Side-chain swaps in a minibinder against a PIN domain-containing protein

The target was a PIN domain-containing protein from Pseudomonadota.

Target sequence: MPNLPFPRVVLDTNTVMALWLFEDPALARLRDAIEVRQFTLVTRADALDELRHVLAYRQFGVAAERQAAILTGYAARVTLLPDRDGPALVDAPAQALPALPLCRDRDDQKFLEIARDGEASHLISRDKALLKLNRHRLLRSLFAVLTPENFAQAFASR

Starting minibinder sequence: MSGEEFEKLALKFAAEMLKKAEEYVELSLEEFQRVFKEKFIEHAKREGVSLEDDNVKSYLDENNINFAAYLTYEVFKQAVKRARARQ

The predicted pose of the binder on its target:
């Protein structure tokens, strides 16, 4: 198992929406744990930009100031990885990153990359395509993929 | 401060900034990022929030605040665009 100093966790976009836009009651304990910083969230600029686009969907009817506030609140909670083309990637040693399985949903591949690059222990999602990759050979030494409910239950038993 | 308290701080800040969105979207992104950081620090001080608070410190990290400003700028551009389309 990775020997990390504290747990690092990645949330997919729909999990962020469930936590802070919809405030899903089933996730209240997870939201509380995040808000008291019991673990670290990691993300990347492209995932935050996806969140911005989704918050702007007209069917949600989210006022502009609330869109900005949700983005601000999440930005305050996350550790932001370098851009893929940023100086840190240019300066990295010439060694291969671990290989990742391909997710059938192309839009979700970035979350696998973020979890690998951020050395997360968990990627949290309700998306079946991502959840099917849990226990994939390429992920067994990297991170688990769990629903927010299952992660909250496992975290609470610690 | 609690995450709920930070969300209220952020909502009030965003609402105040939105009142001048038409002015802000005319700035370059770099100019807006500078103004955004300055205005957030002023706002936190007015609200009695310590700049040493864990949420505030994390937000004020250079990469985080600049990216939060970028996201807000794009939200404001879309809001102004939608408001003009309704006229």
């Amino acid at each position: 198992m990775p020997n990390l100093p504290f747990p690092r966790v990645v949330l997919d976009t729909n999990t962020v929406m469930a936590l802070w836009l919809f405030e899903d009651p089933a996730l209240a304990r997870l939201r509380d744990a995040i808000e008291v910083r019991q673990f670290t969230l990691v993300t990347r600029a492209d995932a935050l930009d996806e969140l911005r686009h989704v918050l702007a969907y007209r069917q949600f009817g989210v006022a502009a100031e609330r869109q900005a506030a949700i983005l601000t609140g999440y930005a305050a909670r996350v550790t932001l990885l370098p851009d893929r083309d940023g100086p840190a990637l240019v300066d990295a040693p010439a060694q291969a990153l671990p290989a990742l399985p391909l997710c059938r949903d192309r839009d979700d591949q970035k979350f696998l990359e973020i979890a690998r690059d951020g050395e997360a222990s968990h990627l949290i999602s309700r998306d079946k395509a991502l959840l099917k990759l849990n226990r994939h050979r390429l992920l067994r030494s990297l991170f688990a993929v769990l629903t927010p409910e299952n992660f909250a239950q496992a975290f609470a038993s610690r | 401060m609690s995450g709920e308290e930070f969300e209220k701080l952020a909502l009030k800040f965003a609402a105040e900034m939105l009142k001048k969105a038409e002015e802000y979207v005319e700035l370059s992104l770099e100019e807006f990022q500078r103004v955004f950081k300055e205005k957030f620090i002023e706002h936190a001080k007015r609200e009695g929030v310590s700049l040493e608070d864990d949420n505030v410190k994390s937000y004020l990290d250079e990469n985080n605040i600049n990216f939060a400003a970028y996201l807000t700028y794009e939200v404001f551009k879309q809001a102004v665009k939608r408001a003009r389309a309704r006229q």

All structures described here were computed models of target and binder, and all binding outcomes were predictions drawn from them, not measurements.

The first variant, p.Tyr59Glu/p.Arg82Val, likely disfavored complex formation strongly relative to the starting design, which served as the incumbent, or best design so far. Binder Tyr59, in helix 3, had hydrogen-bonded to target Thr72 and rested against Thr72 and Ala76. Binder Arg82, in helix 4, had hydrogen-bonded to the backbone of target Ala56 and lain along target Arg58. The variant could not be placed reliably on the target. A carboxylate may have suited the Thr72 and Ala76 surface poorly, but either swap could have been responsible.

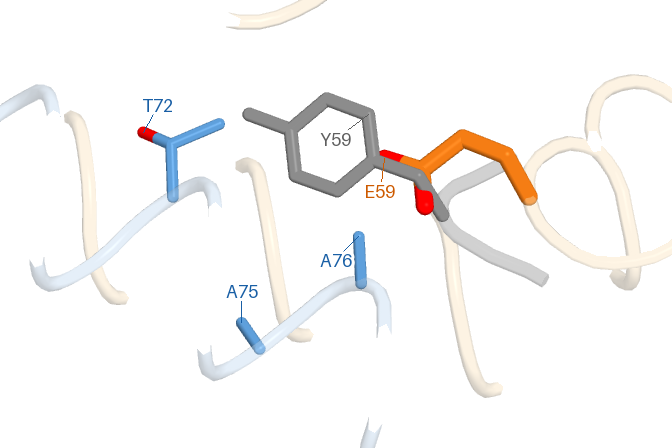
The p.Tyr59Glu swap, with the old side chain in gray, the new one in orange, and target Thr72, Ala75 and Ala76 in blue. Throughout, dashed lines are the polar contacts of just the one model drawn; the text goes by what most predictions agree on, which may be fewer bonds.

For p.Asn64Leu, in helix 4, the binding outlook was likely negative. The asparagine had only grazed target Ala75 and Val78, whereas leucine settled against Ala75. Elsewhere, however, binder Ala10 lost contact with target Ala69, and binder Ser58 lost its hydrogen bond to the backbone of target Ala76. The local gain apparently came at the expense of the wider fit.

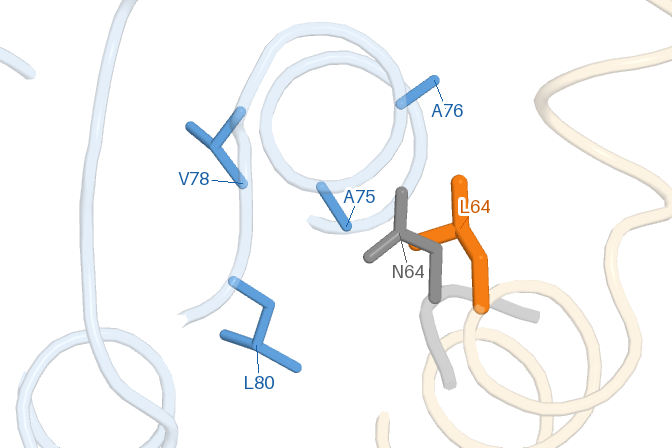
The p.Asn64Leu swap beside target Ala75, Ala76, Val78 and Leu80.

What p.Leu18Asn produced was much weaker predicted binding. Binder Leu18, in helix 1, had lain against target Ala64 and Glu65, and with asparagine no dependable complex emerged. A small polar amide was probably a poor substitute for leucine against an alanine methyl group and the aliphatic stem of a glutamate.

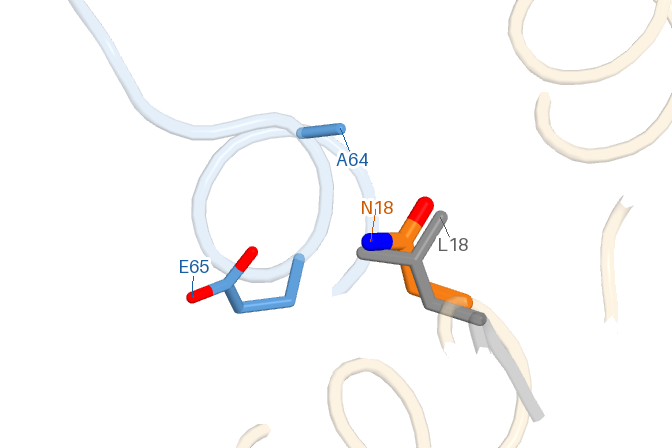
The p.Leu18Asn swap, overlaid on the incumbent's pose, with target Ala64 and Glu65.

The helix 1 swap p.Phe6His likely disfavored complex formation by a wide margin. Binder Phe6 had covered target Ala76, and the variant's position on the target was uncertain. Histidine retained a flat ring but was smaller and more polar, which suggested that this contact depended on nonpolar surface.

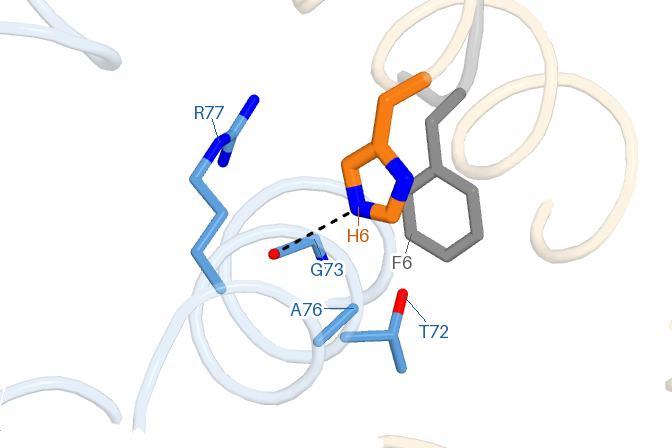
The p.Phe6His swap near target Thr72, Gly73, Ala76 and Arg77.

The binding outlook for p.Glu7Ile/p.Asp54Asn was likely very negative. Binder Glu7, in helix 1, had formed a salt bridge with target Arg77 and a hydrogen bond with target Trp20, although it sat near the like charge of target Glu35. Binder Asp54, in helix 3, had just brushed target Arg37. The variant gave no convincing arrangement of the chains. Each swap removed a negative charge near a target arginine, a plausible cost that could not be assigned to either alone.

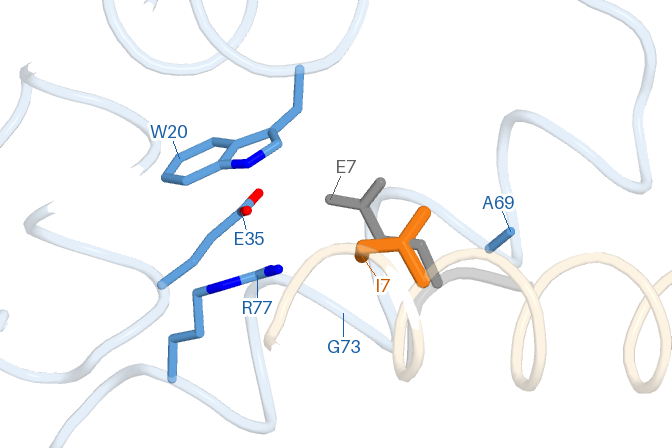
The p.Glu7Ile swap with target Trp20, Glu35 and Arg77.

Where the target was concerned, p.Asn63Glu produced far weaker predicted binding. Binder Asn63, in helix 4, had made only glancing contact with target Leu80, yet the glutamate variant had no well-defined binding mode. So slight a contact did not explain so large a loss.

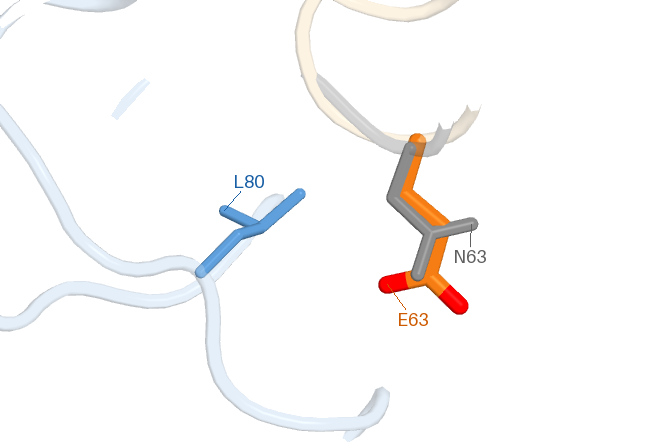
The p.Asn63Glu swap next to target Leu80.

The helix 4 pair p.Glu74Asp/p.Arg82Asp likely disfavored complex formation. Binder Asp74 kept the glutamate's packing against target Arg52 and added a salt bridge to it. Binder Asp82, however, made no lasting contact where arginine had reached target Ala56 and Arg58. Also lost were the hydrogen bond from binder Tyr70 to target Asp49 and the packing of binder Ala10 and Val75 against target Ala69 and Arg52, respectively. Aspartate complemented the charge of the target's arginines, but at position 82 it may have been too short to reach a partner.

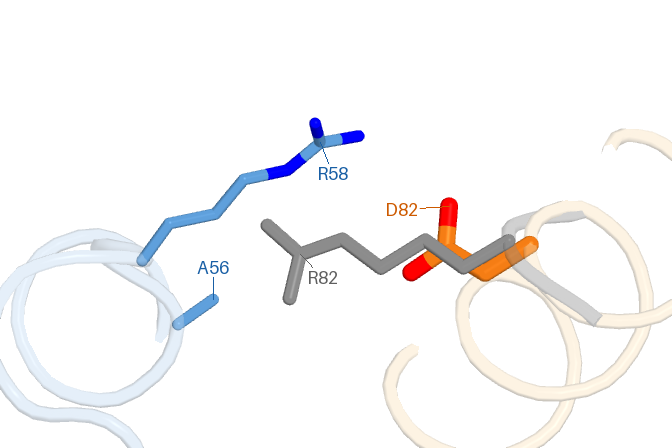
The p.Arg82Asp swap with target Ala56 and Arg58.

For p.Ala15Asn/p.Arg82Trp, the predicted binding outlook was sharply negative. Binder Ala15, in helix 1, had sat against target Glu65, while binder Arg82 had supplied the hydrogen bond to the target Ala56 backbone. The modeled complex was too uncertain to reveal new contacts. Asparagine may have crowded a close approach, or the rigid indole may have failed to replace arginine's flexible reach.

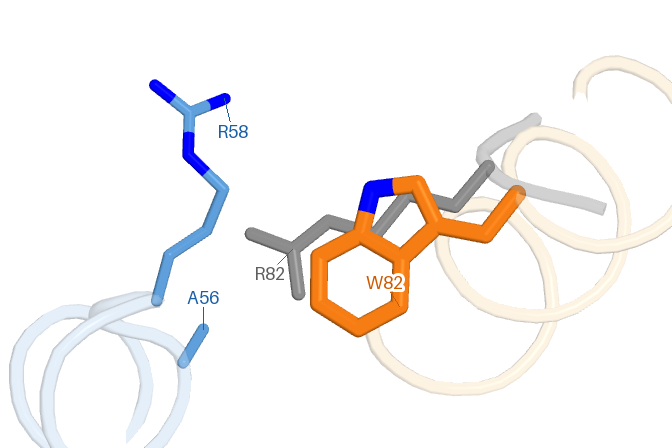
The p.Arg82Trp swap beside target Ala56 and Arg58.

What p.Asn63Val/p.Leu71Gln produced was a large drop in predicted affinity. Both sites lay in helix 4, where binder Asn63 had scarcely met target Leu80 but binder Leu71 had nestled among target Leu48, Arg52 and Leu71. No reliable placement remained. A polar amide in that largely hydrophobic patch was a reasonable suspect, although position 63 had already proved sensitive on its own.

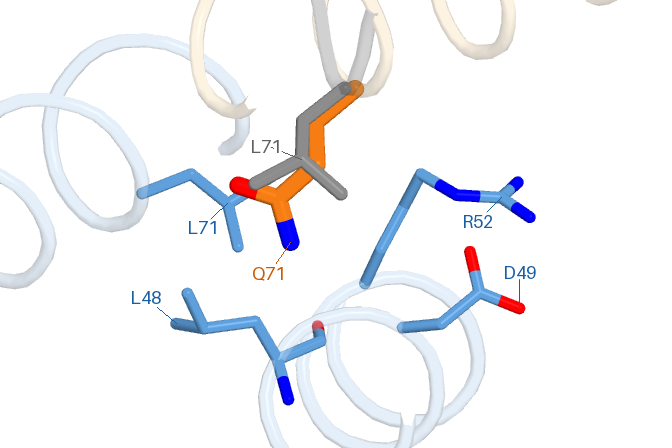
The binder's p.Leu71Gln swap, overlaid on the incumbent's pose, with target Leu48, Asp49, Arg52 and Leu71.

The variant p.Phe6Glu/p.Ala68Phe likely hindered complex formation severely. It put a charge where binder Phe6 had covered target Ala76, and a bulky ring in helix 4 where binder Ala68 had skimmed target Ala75. The chains adopted no trustworthy arrangement. As with histidine, the result fitted a need for a nonpolar residue at position 6, but crowding at binder position 68 could also have contributed.

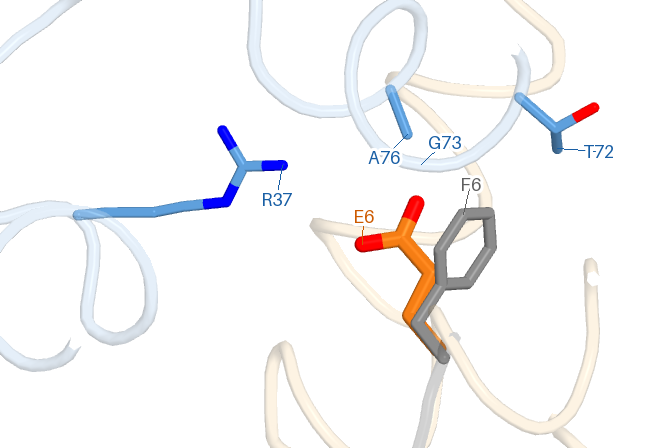
The p.Phe6Glu swap, overlaid on the incumbent's pose, with target Arg37, Thr72, Gly73 and Ala76.

The binding outlook for p.Leu11Ala/p.Phe67Tyr was likely much poorer than the incumbent's. Binder Leu11, in helix 1, had spanned target Glu65, Arg66 and Ala69, and binder Phe67, in helix 4, had lain against target Ala45, Leu48 and Leu80. The variant's docking was unresolved. Alanine removed packing surface and tyrosine added a hydroxyl beside nonpolar residues, so either might have done harm.

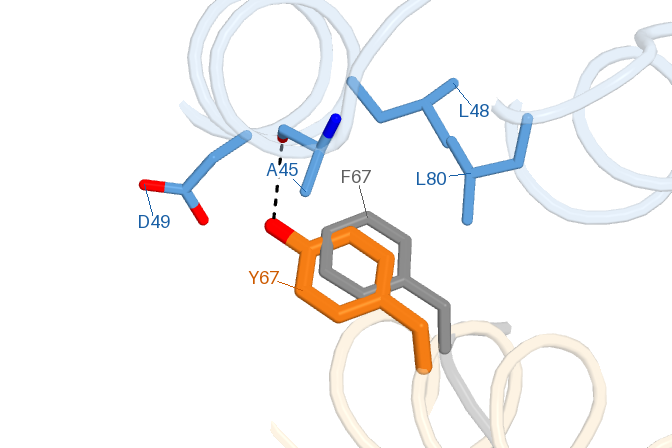
The p.Phe67Tyr swap among target Ala45, Leu48, Asp49 and Leu80.

With p.Asn64Leu/p.Leu71Tyr, the result was far weaker modeled binding. Binder Asn64 had lightly touched target Ala75 and Val78, and its swap to leucine alone had been unfavorable but had left a defined complex. Adding tyrosine left none. The further decline suggested that the large phenolic ring fitted poorly where binder Leu71 had met target Leu48, Arg52 and Leu71.

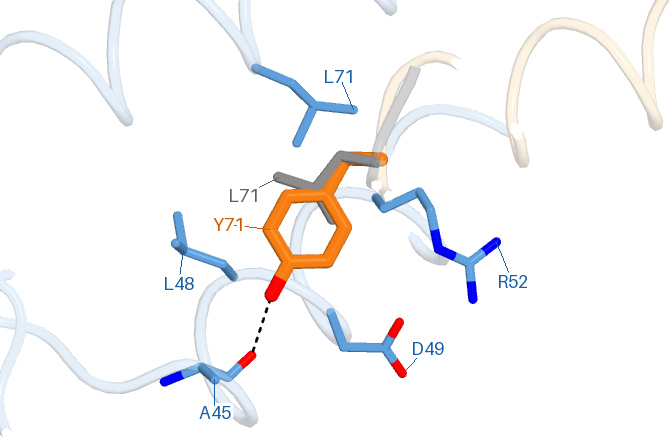
The binder's p.Leu71Tyr swap with target Ala45, Leu48, Asp49, Arg52 and Leu71.

The pair p.Asn64Ile/p.Leu71Arg likely disfavored complex formation heavily. Isoleucine replaced the amide near target Ala75 and Val78, and arginine replaced the leucine that had adjoined target Leu48, Arg52 and Leu71. No credible bound structure resulted. Burying a positive charge beside target Arg52 was probably costly, though its effect was not separated from that of the isoleucine.

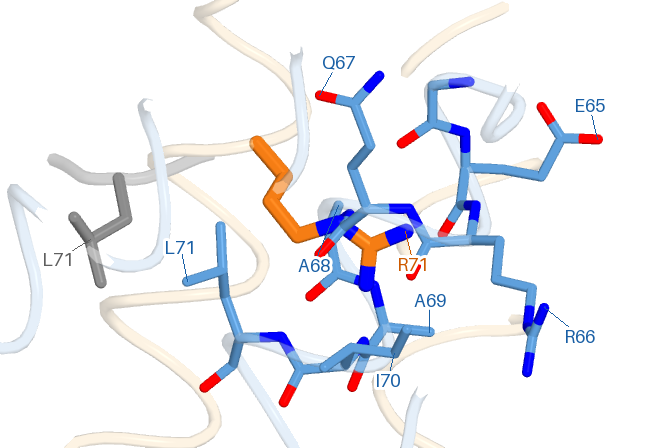
The binder's p.Leu71Arg swap, overlaid on the incumbent's pose, with the target stretch from Ala64 to Leu71.

For p.Tyr59Gln/p.Tyr70His, the computed binding outlook was strongly negative. Binder Tyr59 had engaged target Thr72 and Ala76, and binder Tyr70, in helix 4, had hydrogen-bonded to target Asp49. The variant's orientation remained in doubt. Glutamine offered less nonpolar surface, and histidine may have been too short to reach Asp49, but their separate effects were unknown.

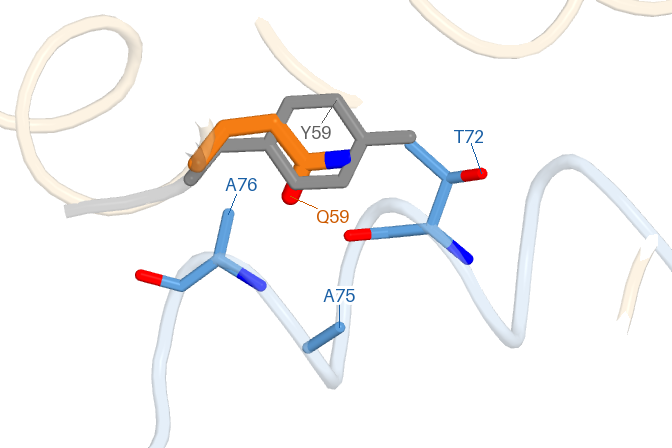
The p.Tyr59Gln swap, overlaid on the incumbent's pose, with target Thr72, Ala75 and Ala76.

What p.Ala14Leu produced was much weaker expected binding. Binder Ala14, in helix 1, had fitted against target Glu65, and with leucine the binder found no clear seat. The site probably had room for little more than a methyl group, so that a larger side chain held the helices apart.

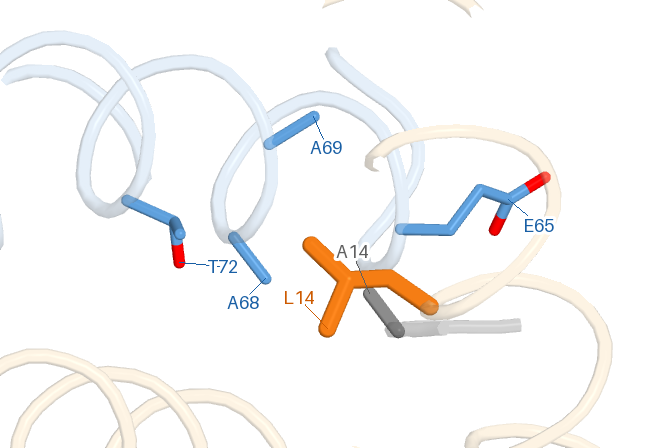
The p.Ala14Leu swap facing target Glu65, Ala68, Ala69 and Thr72.

The swap p.Phe67Ala likely favored complex formation strongly, and this variant replaced the starting design as the incumbent. Binder Phe67 had contacted target Ala45, Leu48 and Leu80, whereas alanine hardly reached Leu80. Binder Ala10 also lost its contact with target Ala69, so the contacts alone did not account for the gain. The ring may have been too large for the site and kept the rest of helix 4 from seating well. That reading agreed with the poor prediction for the variant carrying the still larger Tyr67.

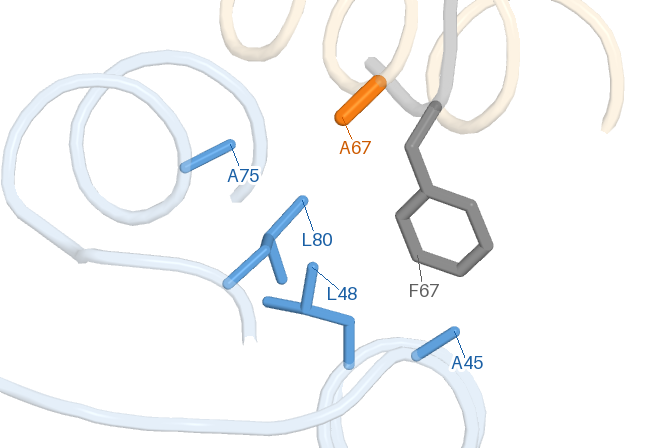
The p.Phe67Ala swap with target Ala45, Leu48, Ala75 and Leu80.

For p.Glu7Asp/p.Tyr59Leu, made with Ala67 retained, the binding outlook was likely positive, and both swaps were carried forward. In the incumbent, binder Glu7 had paired with target Arg77 while lying near the like charges of target Glu23 and Glu35. The shorter Asp7 kept the salt bridge without those close approaches. Binder Leu59 gave up the hydrogen bond to target Thr72 but still lay against Thr72 and Ala76. Elsewhere, the backbone of binder Gly3 gained a hydrogen bond to target Arg77, and binder Ala10 and Ala14 came into contact with target Ala69. Reduced repulsion and preserved nonpolar packing offered a plausible explanation, although neither swap was tested alone.

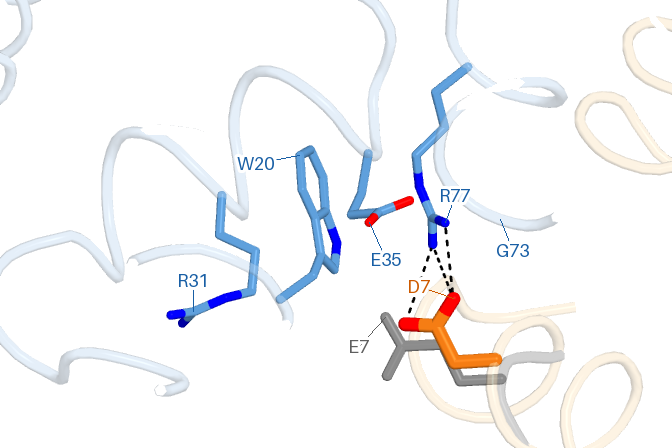
The p.Glu7Asp swap with target Trp20, Arg31, Glu35, Gly73 and Arg77.

The best design overall was therefore p.Glu7Asp/p.Tyr59Leu/p.Phe67Ala, which was predicted to bind far better than the starting design and had a confidently modeled interface.

Final minibinder sequence: MSGEEFDKLALKFAAEMLKKAEEYVELSLEEFQRVFKEKFIEHAKREGVSLEDDNVKSLLDENNINAAAYLTYEVFKQAVKRARARQ

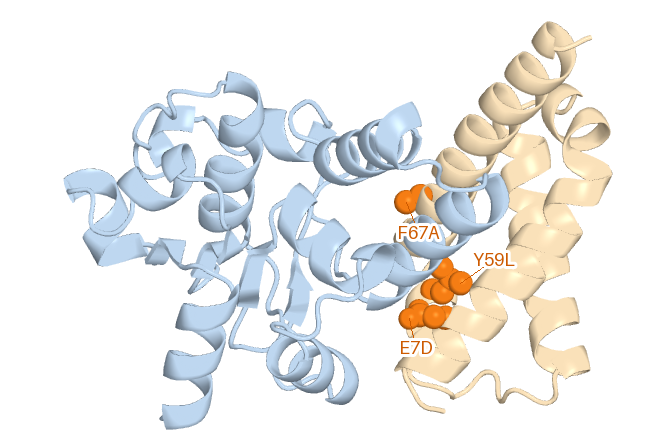
The whole final complex, with the target in pale blue, the binder in pale orange, and the side chains that differ from the start as orange spheres.

Taken together, the predictions favored a close-fitting, mostly nonpolar binder face along the target helix from Ala64 to Arg77. In binder helix 1, this meant hydrophobic Phe6 against target Ala76, Leu18 against target Ala64 and Glu65, and a small Ala14 between them, each supported by a single swap. Paired swaps pointed less directly to leucines at binder positions 11 and 59, and at binder position 71 against target Leu48, Arg52 and Leu71. The largest predicted gain came from a small side chain at binder position 67.

Around this face, the best model placed a short acidic residue at binder position 7 opposite target Arg77. It also had hydrogen bonds from binder Asn55 and Tyr70 to target Arg37 and Asp49, respectively, and from binder Ser58, Asn64 and Arg82 to the target backbone. On the binder, the predictions argued against bulk at positions 14 and 67, polar residues at 6 and 18, glutamate at 63 and leucine at 64. More tentatively, they favored avoiding glutamate or glutamine at 59, polar or larger residues at 71, and the loss of arginine at 82.